Nanobody substitutions against a four-helix bundle protein

The starting design is a 114-residue nanobody that lies across the helices of its target, a four-helix bundle protein from the Patescibacteria group, possibly one domain of a larger protein. All structures and binding effects here are computed, and none has been measured.

Target: MIYDVTDPDVYNRAVKALKLVYNLEKQIPNSHFKLRVQLTSAAEGIPAHLAEGFAKRRFVKEWKRFLEIAMGSSDEVITHARVIEILAAHAQYIDKALCQKVIDEYKIISKQINKLRNNWIDYNKK

Starting design: QVQLVESGGGLVQVGGSLRLSCVVSGSVLILIRMGWYRQAPGKRREMVADIMLLGDTEYAGSVKGRFTISRDNAKKTSYLQMNNVKPEDTGVYYCRLKYLRPYWGQGTQVTVSS

Numbering is sequential along each chain and follows no antibody scheme. In CDR1, Leu29, Ile30 and Ile32 cover target Tyr11, Glu44, Pro47, Ala48 and Ala51, while Arg33 forms salt bridges with target Glu25 and Glu44. CDR2 reaches target Val15, Lys19 and Tyr22. In CDR3, Tyr99 and Leu100 rest on target Ala48, His49 and Glu52. Substitutions are always in the nanobody, and each variant is compared with the working design, the best so far.

1. Leu29 to Val shortens a CDR1 side chain that rests on target Ala51. Predicted binding is weaker. Valine still reaches Ala51, and binder Lys98 gains contact with target Ser41, so the contacts do not explain the loss.

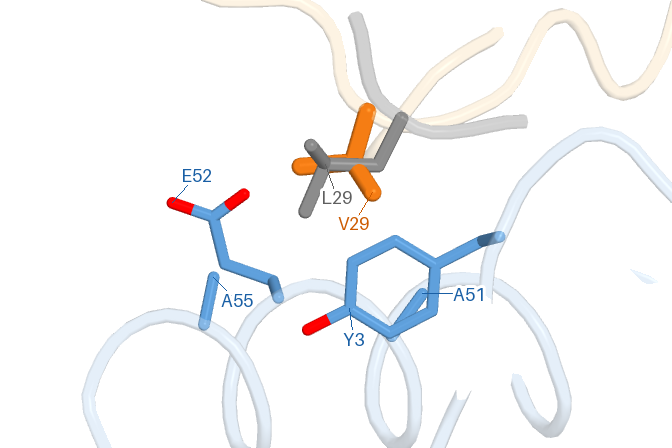
Leu29 to Val near target Ala51, Glu52 and Ala55, with the old side chain gray, the new one orange and target residues blue. Only one of the repeated predictions is pictured each time, with dashes for its possible hydrogen bonds; some don't hold up in repeat predictions, and the text doesn't count them.

2. Ile32 to Phe comes with Met52 to Tyr in CDR2. The isoleucine lies against target Glu44 and Pro47, the methionine against target Tyr22. Predicted affinity is far lower, and the nanobody cannot be placed reliably. Either ring may be too bulky for its site.

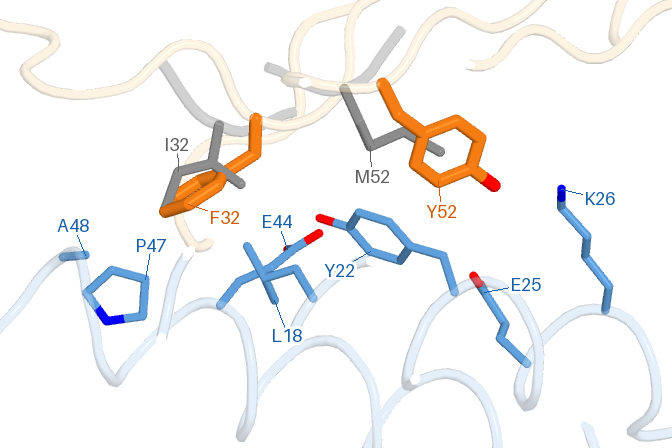
Ile32 to Phe and Met52 to Tyr, with target Tyr22, Glu44 and Pro47.

3. Leu100 to Ser puts a small polar group where leucine covers target Ala48, His49 and Glu52. The result is much weaker predicted binding, with no dependable pose. Serine probably offers too little nonpolar surface for this patch.

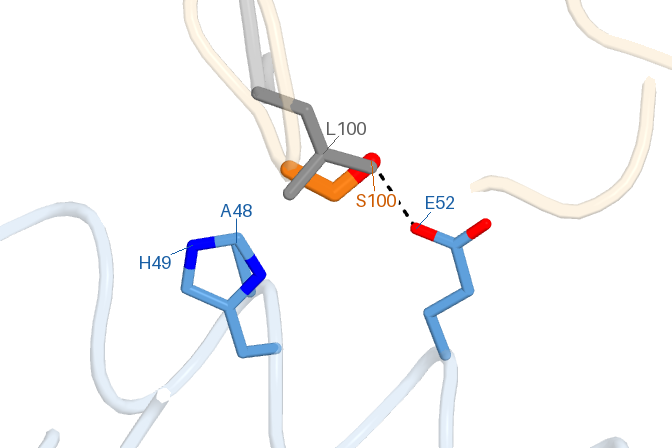
Leu100 to Ser beside target Ala48, His49 and Glu52.

4. Tyr99 to Trp replaces a ring that leans on target Ala48 and Glu52 and hydrogen-bonds to the latter. Predicted affinity falls steeply, and the arrangement of the complex becomes uncertain. Tryptophan is larger and lacks the hydroxyl, so it may reproduce neither tyrosine's fit nor its hydrogen bond.

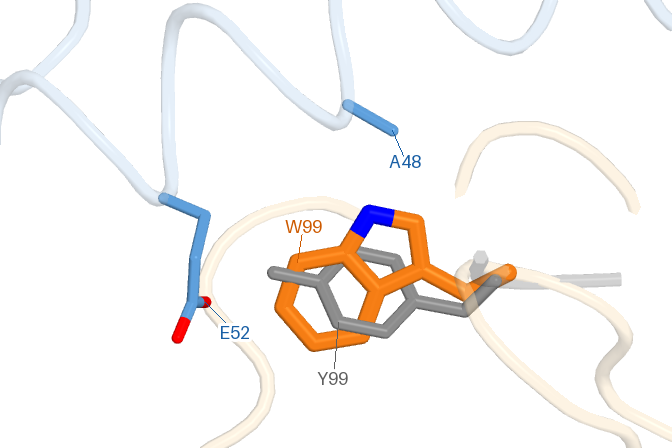
Tyr99 to Trp beside target Ala48 and Glu52.

5. Ile30 to Val and Leu31 to Met alter neighbors in CDR1. Ile30 contacts target Tyr11 and Ala48, while Leu31 has no lasting partner. Predicted binding is stronger, and both substitutions enter the working design. Val30 only grazes target Tyr11, Ala48 and Ala51, Met31 also lacks a steady contact, and binder Leu53 now meets target Val15. The loops may settle more closely, though neither substitution can be credited alone.

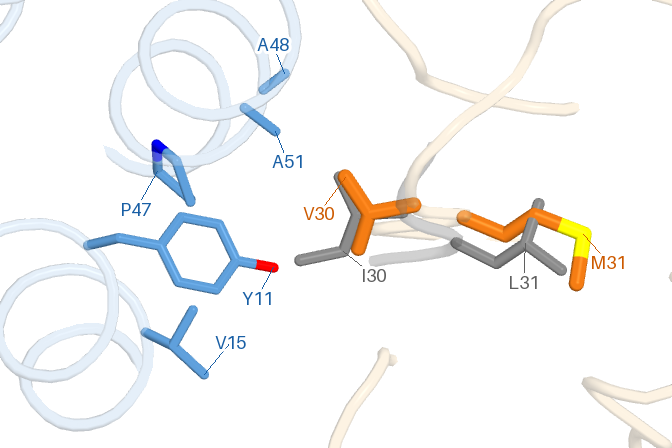
Ile30 to Val and Leu31 to Met, with target Tyr11, Val15, Ala48 and Ala51.

6. Leu100 to Val trims the side chain over target Ala48, His49 and Glu52. Predicted affinity is higher, so Val100 is carried forward. Valine keeps these contacts, and binder Tyr99 gains packing against target Glu52. Binder Lys98 trades a hydrogen bond to target Ser41 for packing against Ser41 and Glu44. A compact side chain that remains nonpolar probably lets CDR3 sit closer.

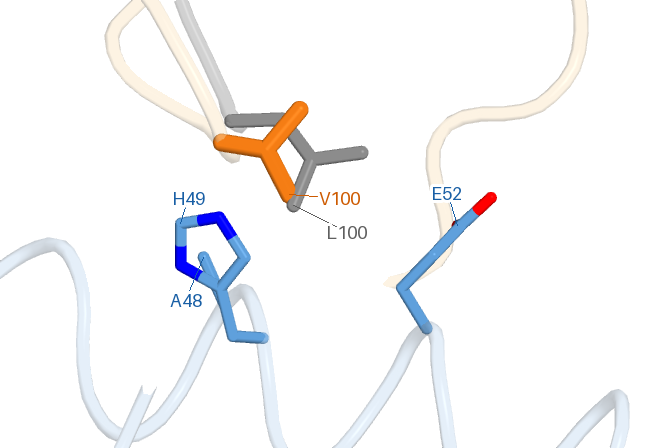
Leu100 to Val beside target Ala48, His49 and Glu52.

7. Ser27 to Arg in CDR1 is paired with Asp56 to Val in CDR2. The serine brushes target Glu52, and the aspartate forms a salt bridge with target Lys19. This variant has weaker predicted binding. Arg27 bridges to Glu52 but approaches the like charge of target Lys56. Val56 only skims target Tyr22 and Lys26, and binder Lys98 loses its packing against target Ser41. The lost Lys19 bridge, the repulsion or both may outweigh the new pairing.

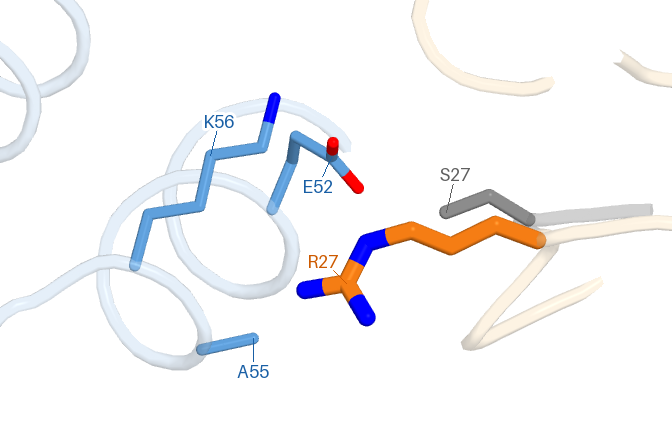
Ser27 to Arg near target Glu52, Ala55 and Lys56.

8. Val30 to Ala accompanies Lys98 to Tyr in CDR3. The valine lightly contacts target Tyr11 and Ala51, and the lysine lies along target Ser41 and Glu44. Predicted affinity is lower. Ala30 keeps only a faint contact with Tyr11, while Tyr98 covers target Glu44 and Gly45. Lost nonpolar surface at 30 or lost positive charge near Glu44 could be responsible.

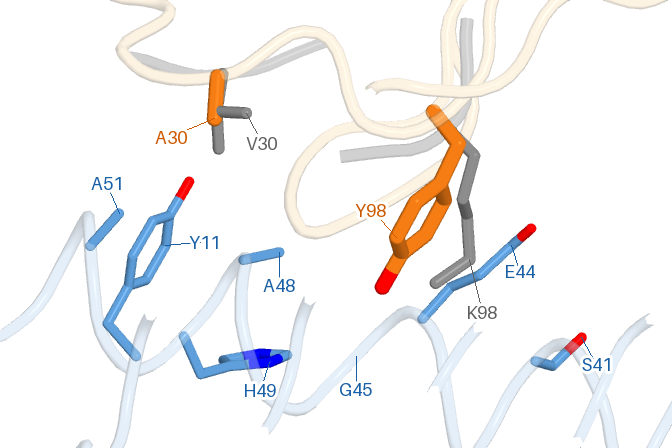
Lys98 to Tyr and Val30 to Ala, with target Tyr11, Ser41, Glu44, Gly45 and Ala51.

9. Pro102 to Tyr changes a CDR3 residue with no steady target contact. Predicted binding strengthens, and Tyr102 joins the working design. The ring only brushes target Ser41 and Glu44, which hardly explains the gain. Replacing proline may also relax the loop's backbone.

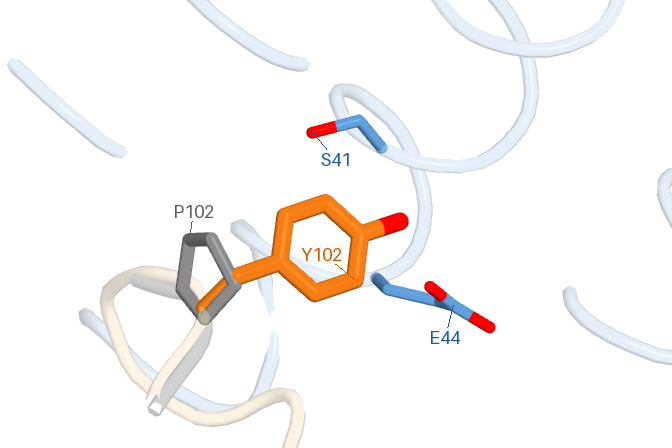
Pro102 to Tyr near target Ser41 and Glu44.

10. Ile32 to Ser and Arg33 to Glu come together. Ile32 covers target Glu44, Pro47 and Ala48, and Arg33 bridges to target Glu25 and Glu44. Predicted binding is far weaker, and no trustworthy pose emerges. The pair removes nonpolar surface and puts a negative charge beside the glutamates, either of which could be costly.

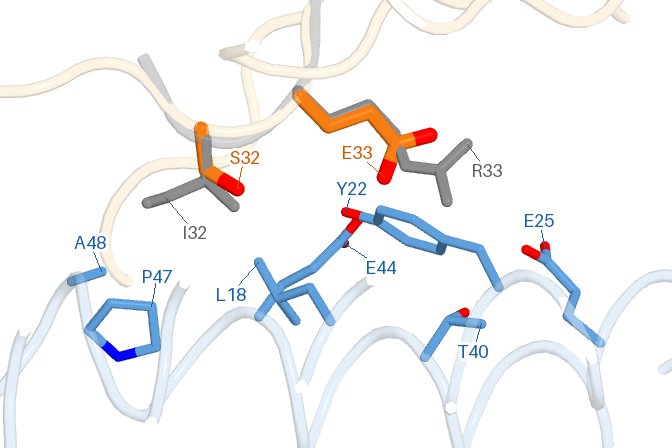
Ile32 to Ser and Arg33 to Glu, laid onto the earlier design's pose, with target Glu25, Glu44, Pro47 and Ala48.

11. Val30 to Phe enlarges a residue in light contact with target Tyr11 and Ala51. Predicted affinity drops sharply. The ring presses more fully against both, but binder Ile32, Leu54 and Val100 lose their packing against target Pro47, Val15 and Glu52, respectively. It probably acts as a wedge, loosening all three loops.

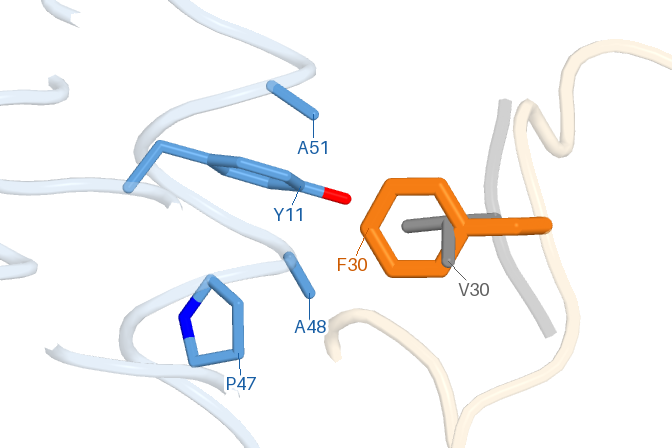
Val30 to Phe among target Tyr11, Pro47, Ala48 and Ala51.

12. Ser27 to Val is combined with Lys98 to Arg. Ser27 grazes target Glu52, while Lys98 now hydrogen-bonds to the backbone of target Ser41 and lies against Glu44. Predicted binding is essentially unchanged, and the working design stays as it is. Both new residues repeat the old contacts, although binder Arg33 loses its bridge to target Glu25. Either long, positive side chain seems acceptable at 98.

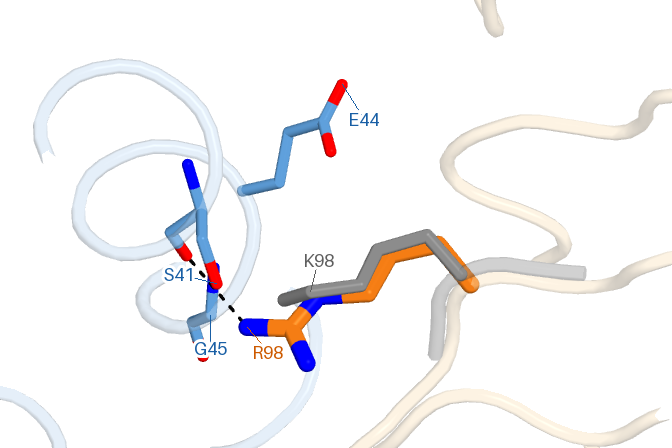
Lys98 to Arg beside target Ser41, Glu44 and Gly45.

13. Tyr99 to Asp exchanges the ring that contacts target Ala48 and hydrogen-bonds to Glu52 for a short acid. Predicted affinity is much lower. Asp99 scarcely reaches Ala48, and the nanobody shifts. Binder Ile32 leaves target Pro47, and Arg33 loses its Glu25 bridge and its packing against Glu44. Tyrosine's fit likely anchors the pose, and Glu52 may also repel aspartate.

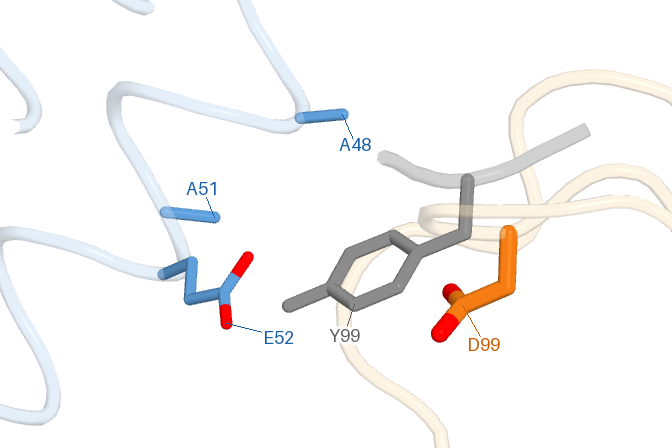
Tyr99 to Asp near target Ala48, Ala51 and Glu52.

14. Leu29 to Met and Tyr99 to Leu replace residues resting on target Ala51 and on target Ala48 and Glu52, respectively. Much weaker binding is predicted, with no reliable placement. Leucine cannot make tyrosine's hydrogen bond, and the loss echoes the other variants at 99, but Met29 may contribute.

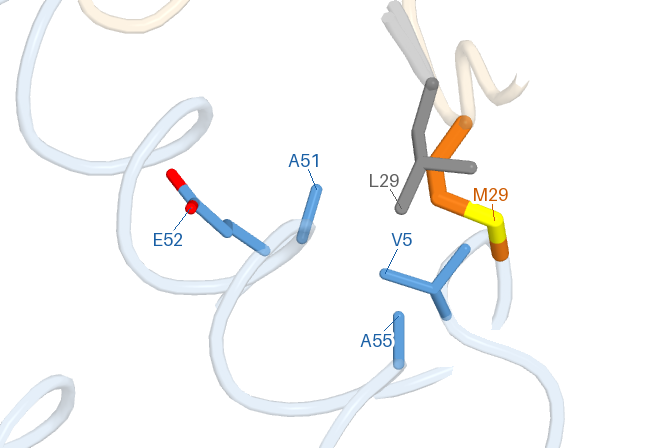
Leu29 to Met near target Ala51, Glu52 and Ala55.

15. Leu53 to Thr alters a CDR2 residue that sits against target Val15. Predicted affinity is far lower. Threonine makes only glancing contact with target Val15 and Leu18, and is probably too short and polar for this hydrophobic patch.

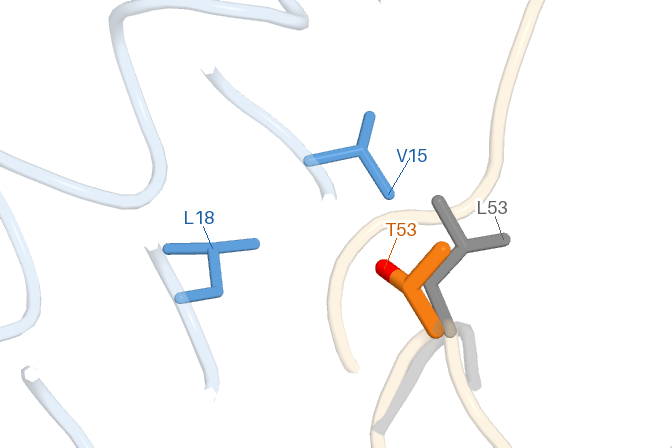
Leu53 to Thr beside target Val15 and Leu18.

16. Glu58 to Asp shortens a CDR2 acid that lies close to the like charge of target Glu25. Predicted binding stays about level, and Glu58 is retained. Asp58 has no steady target contact, which suggests that the repulsion costs little.

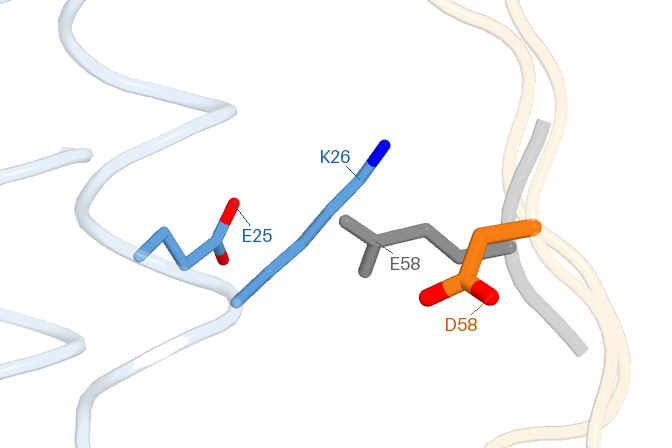
Glu58 to Asp near target Glu25 and Lys26.

17. Val100 to Tyr places a ring where valine meets target Ala48, His49 and Glu52. Predicted binding weakens greatly. Tyr100 keeps only His49, and binder Tyr99 loses packing against target Glu52. The ring seems too large for a site that suits valine and accepts leucine.

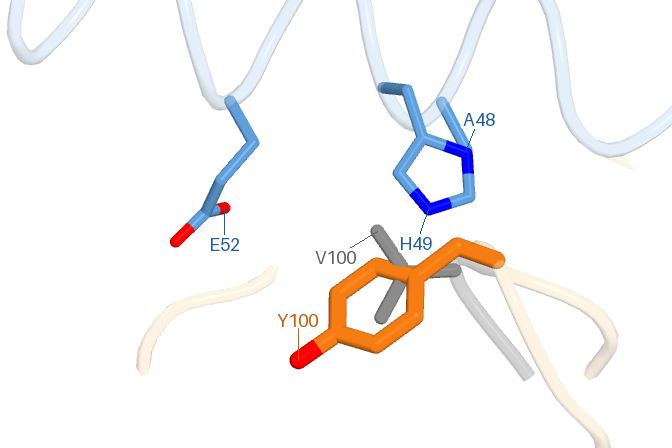
Val100 to Tyr beside target Ala48, His49 and Glu52.

The best design is variant 9, which carries Ile30 to Val, Leu31 to Met, Leu100 to Val and Pro102 to Tyr. Its predicted binding is far stronger than that of the starting design, and its interface is modelled with confidence.

Final design: QVQLVESGGGLVQVGGSLRLSCVVSGSVLVMIRMGWYRQAPGKRREMVADIMLLGDTEYAGSVKGRFTISRDNAKKTSYLQMNNVKPEDTGVYYCRLKYVRYYWGQGTQVTVSS

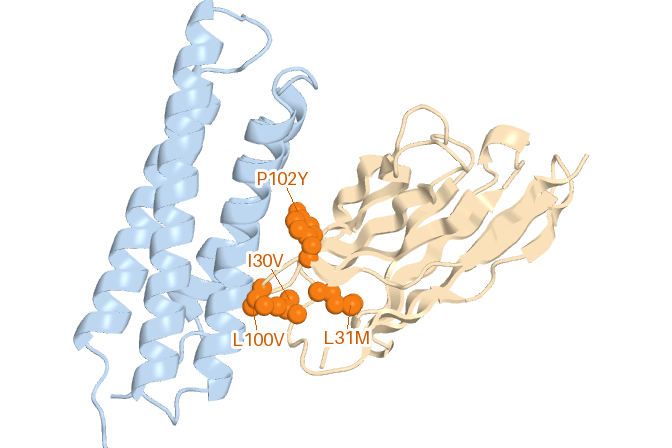
The final complex, with the target pale blue, the binder pale orange and side chains that differ from the start as orange spheres.

The predictions favor closely fitted side chains on the target helix running from Ser41 to Glu52. They prefer tyrosine at binder position 99, covering target Ala48 and hydrogen-bonding to Glu52, a compact nonpolar valine at 100, and leucine over valine at 29. In CDR2, Leu53 against target Val15 appears to need its nonpolar reach. Val30 with Met31 is favored as a pair, and tyrosine is favored over proline at 102, though these residues make little direct contact.

The predictions also support keeping Ile32 over target Pro47, Met52 against target Tyr22, and complementary charges: Arg33 by target Glu25 and Glu44, lysine or arginine at 98, and Asp56 by target Lys19. These positions were changed only in pairs, so their individual weight is uncertain. The clearest things to avoid are aromatic bulk at 30 or 100, small polar residues at 53 or 100, and replacing Tyr99.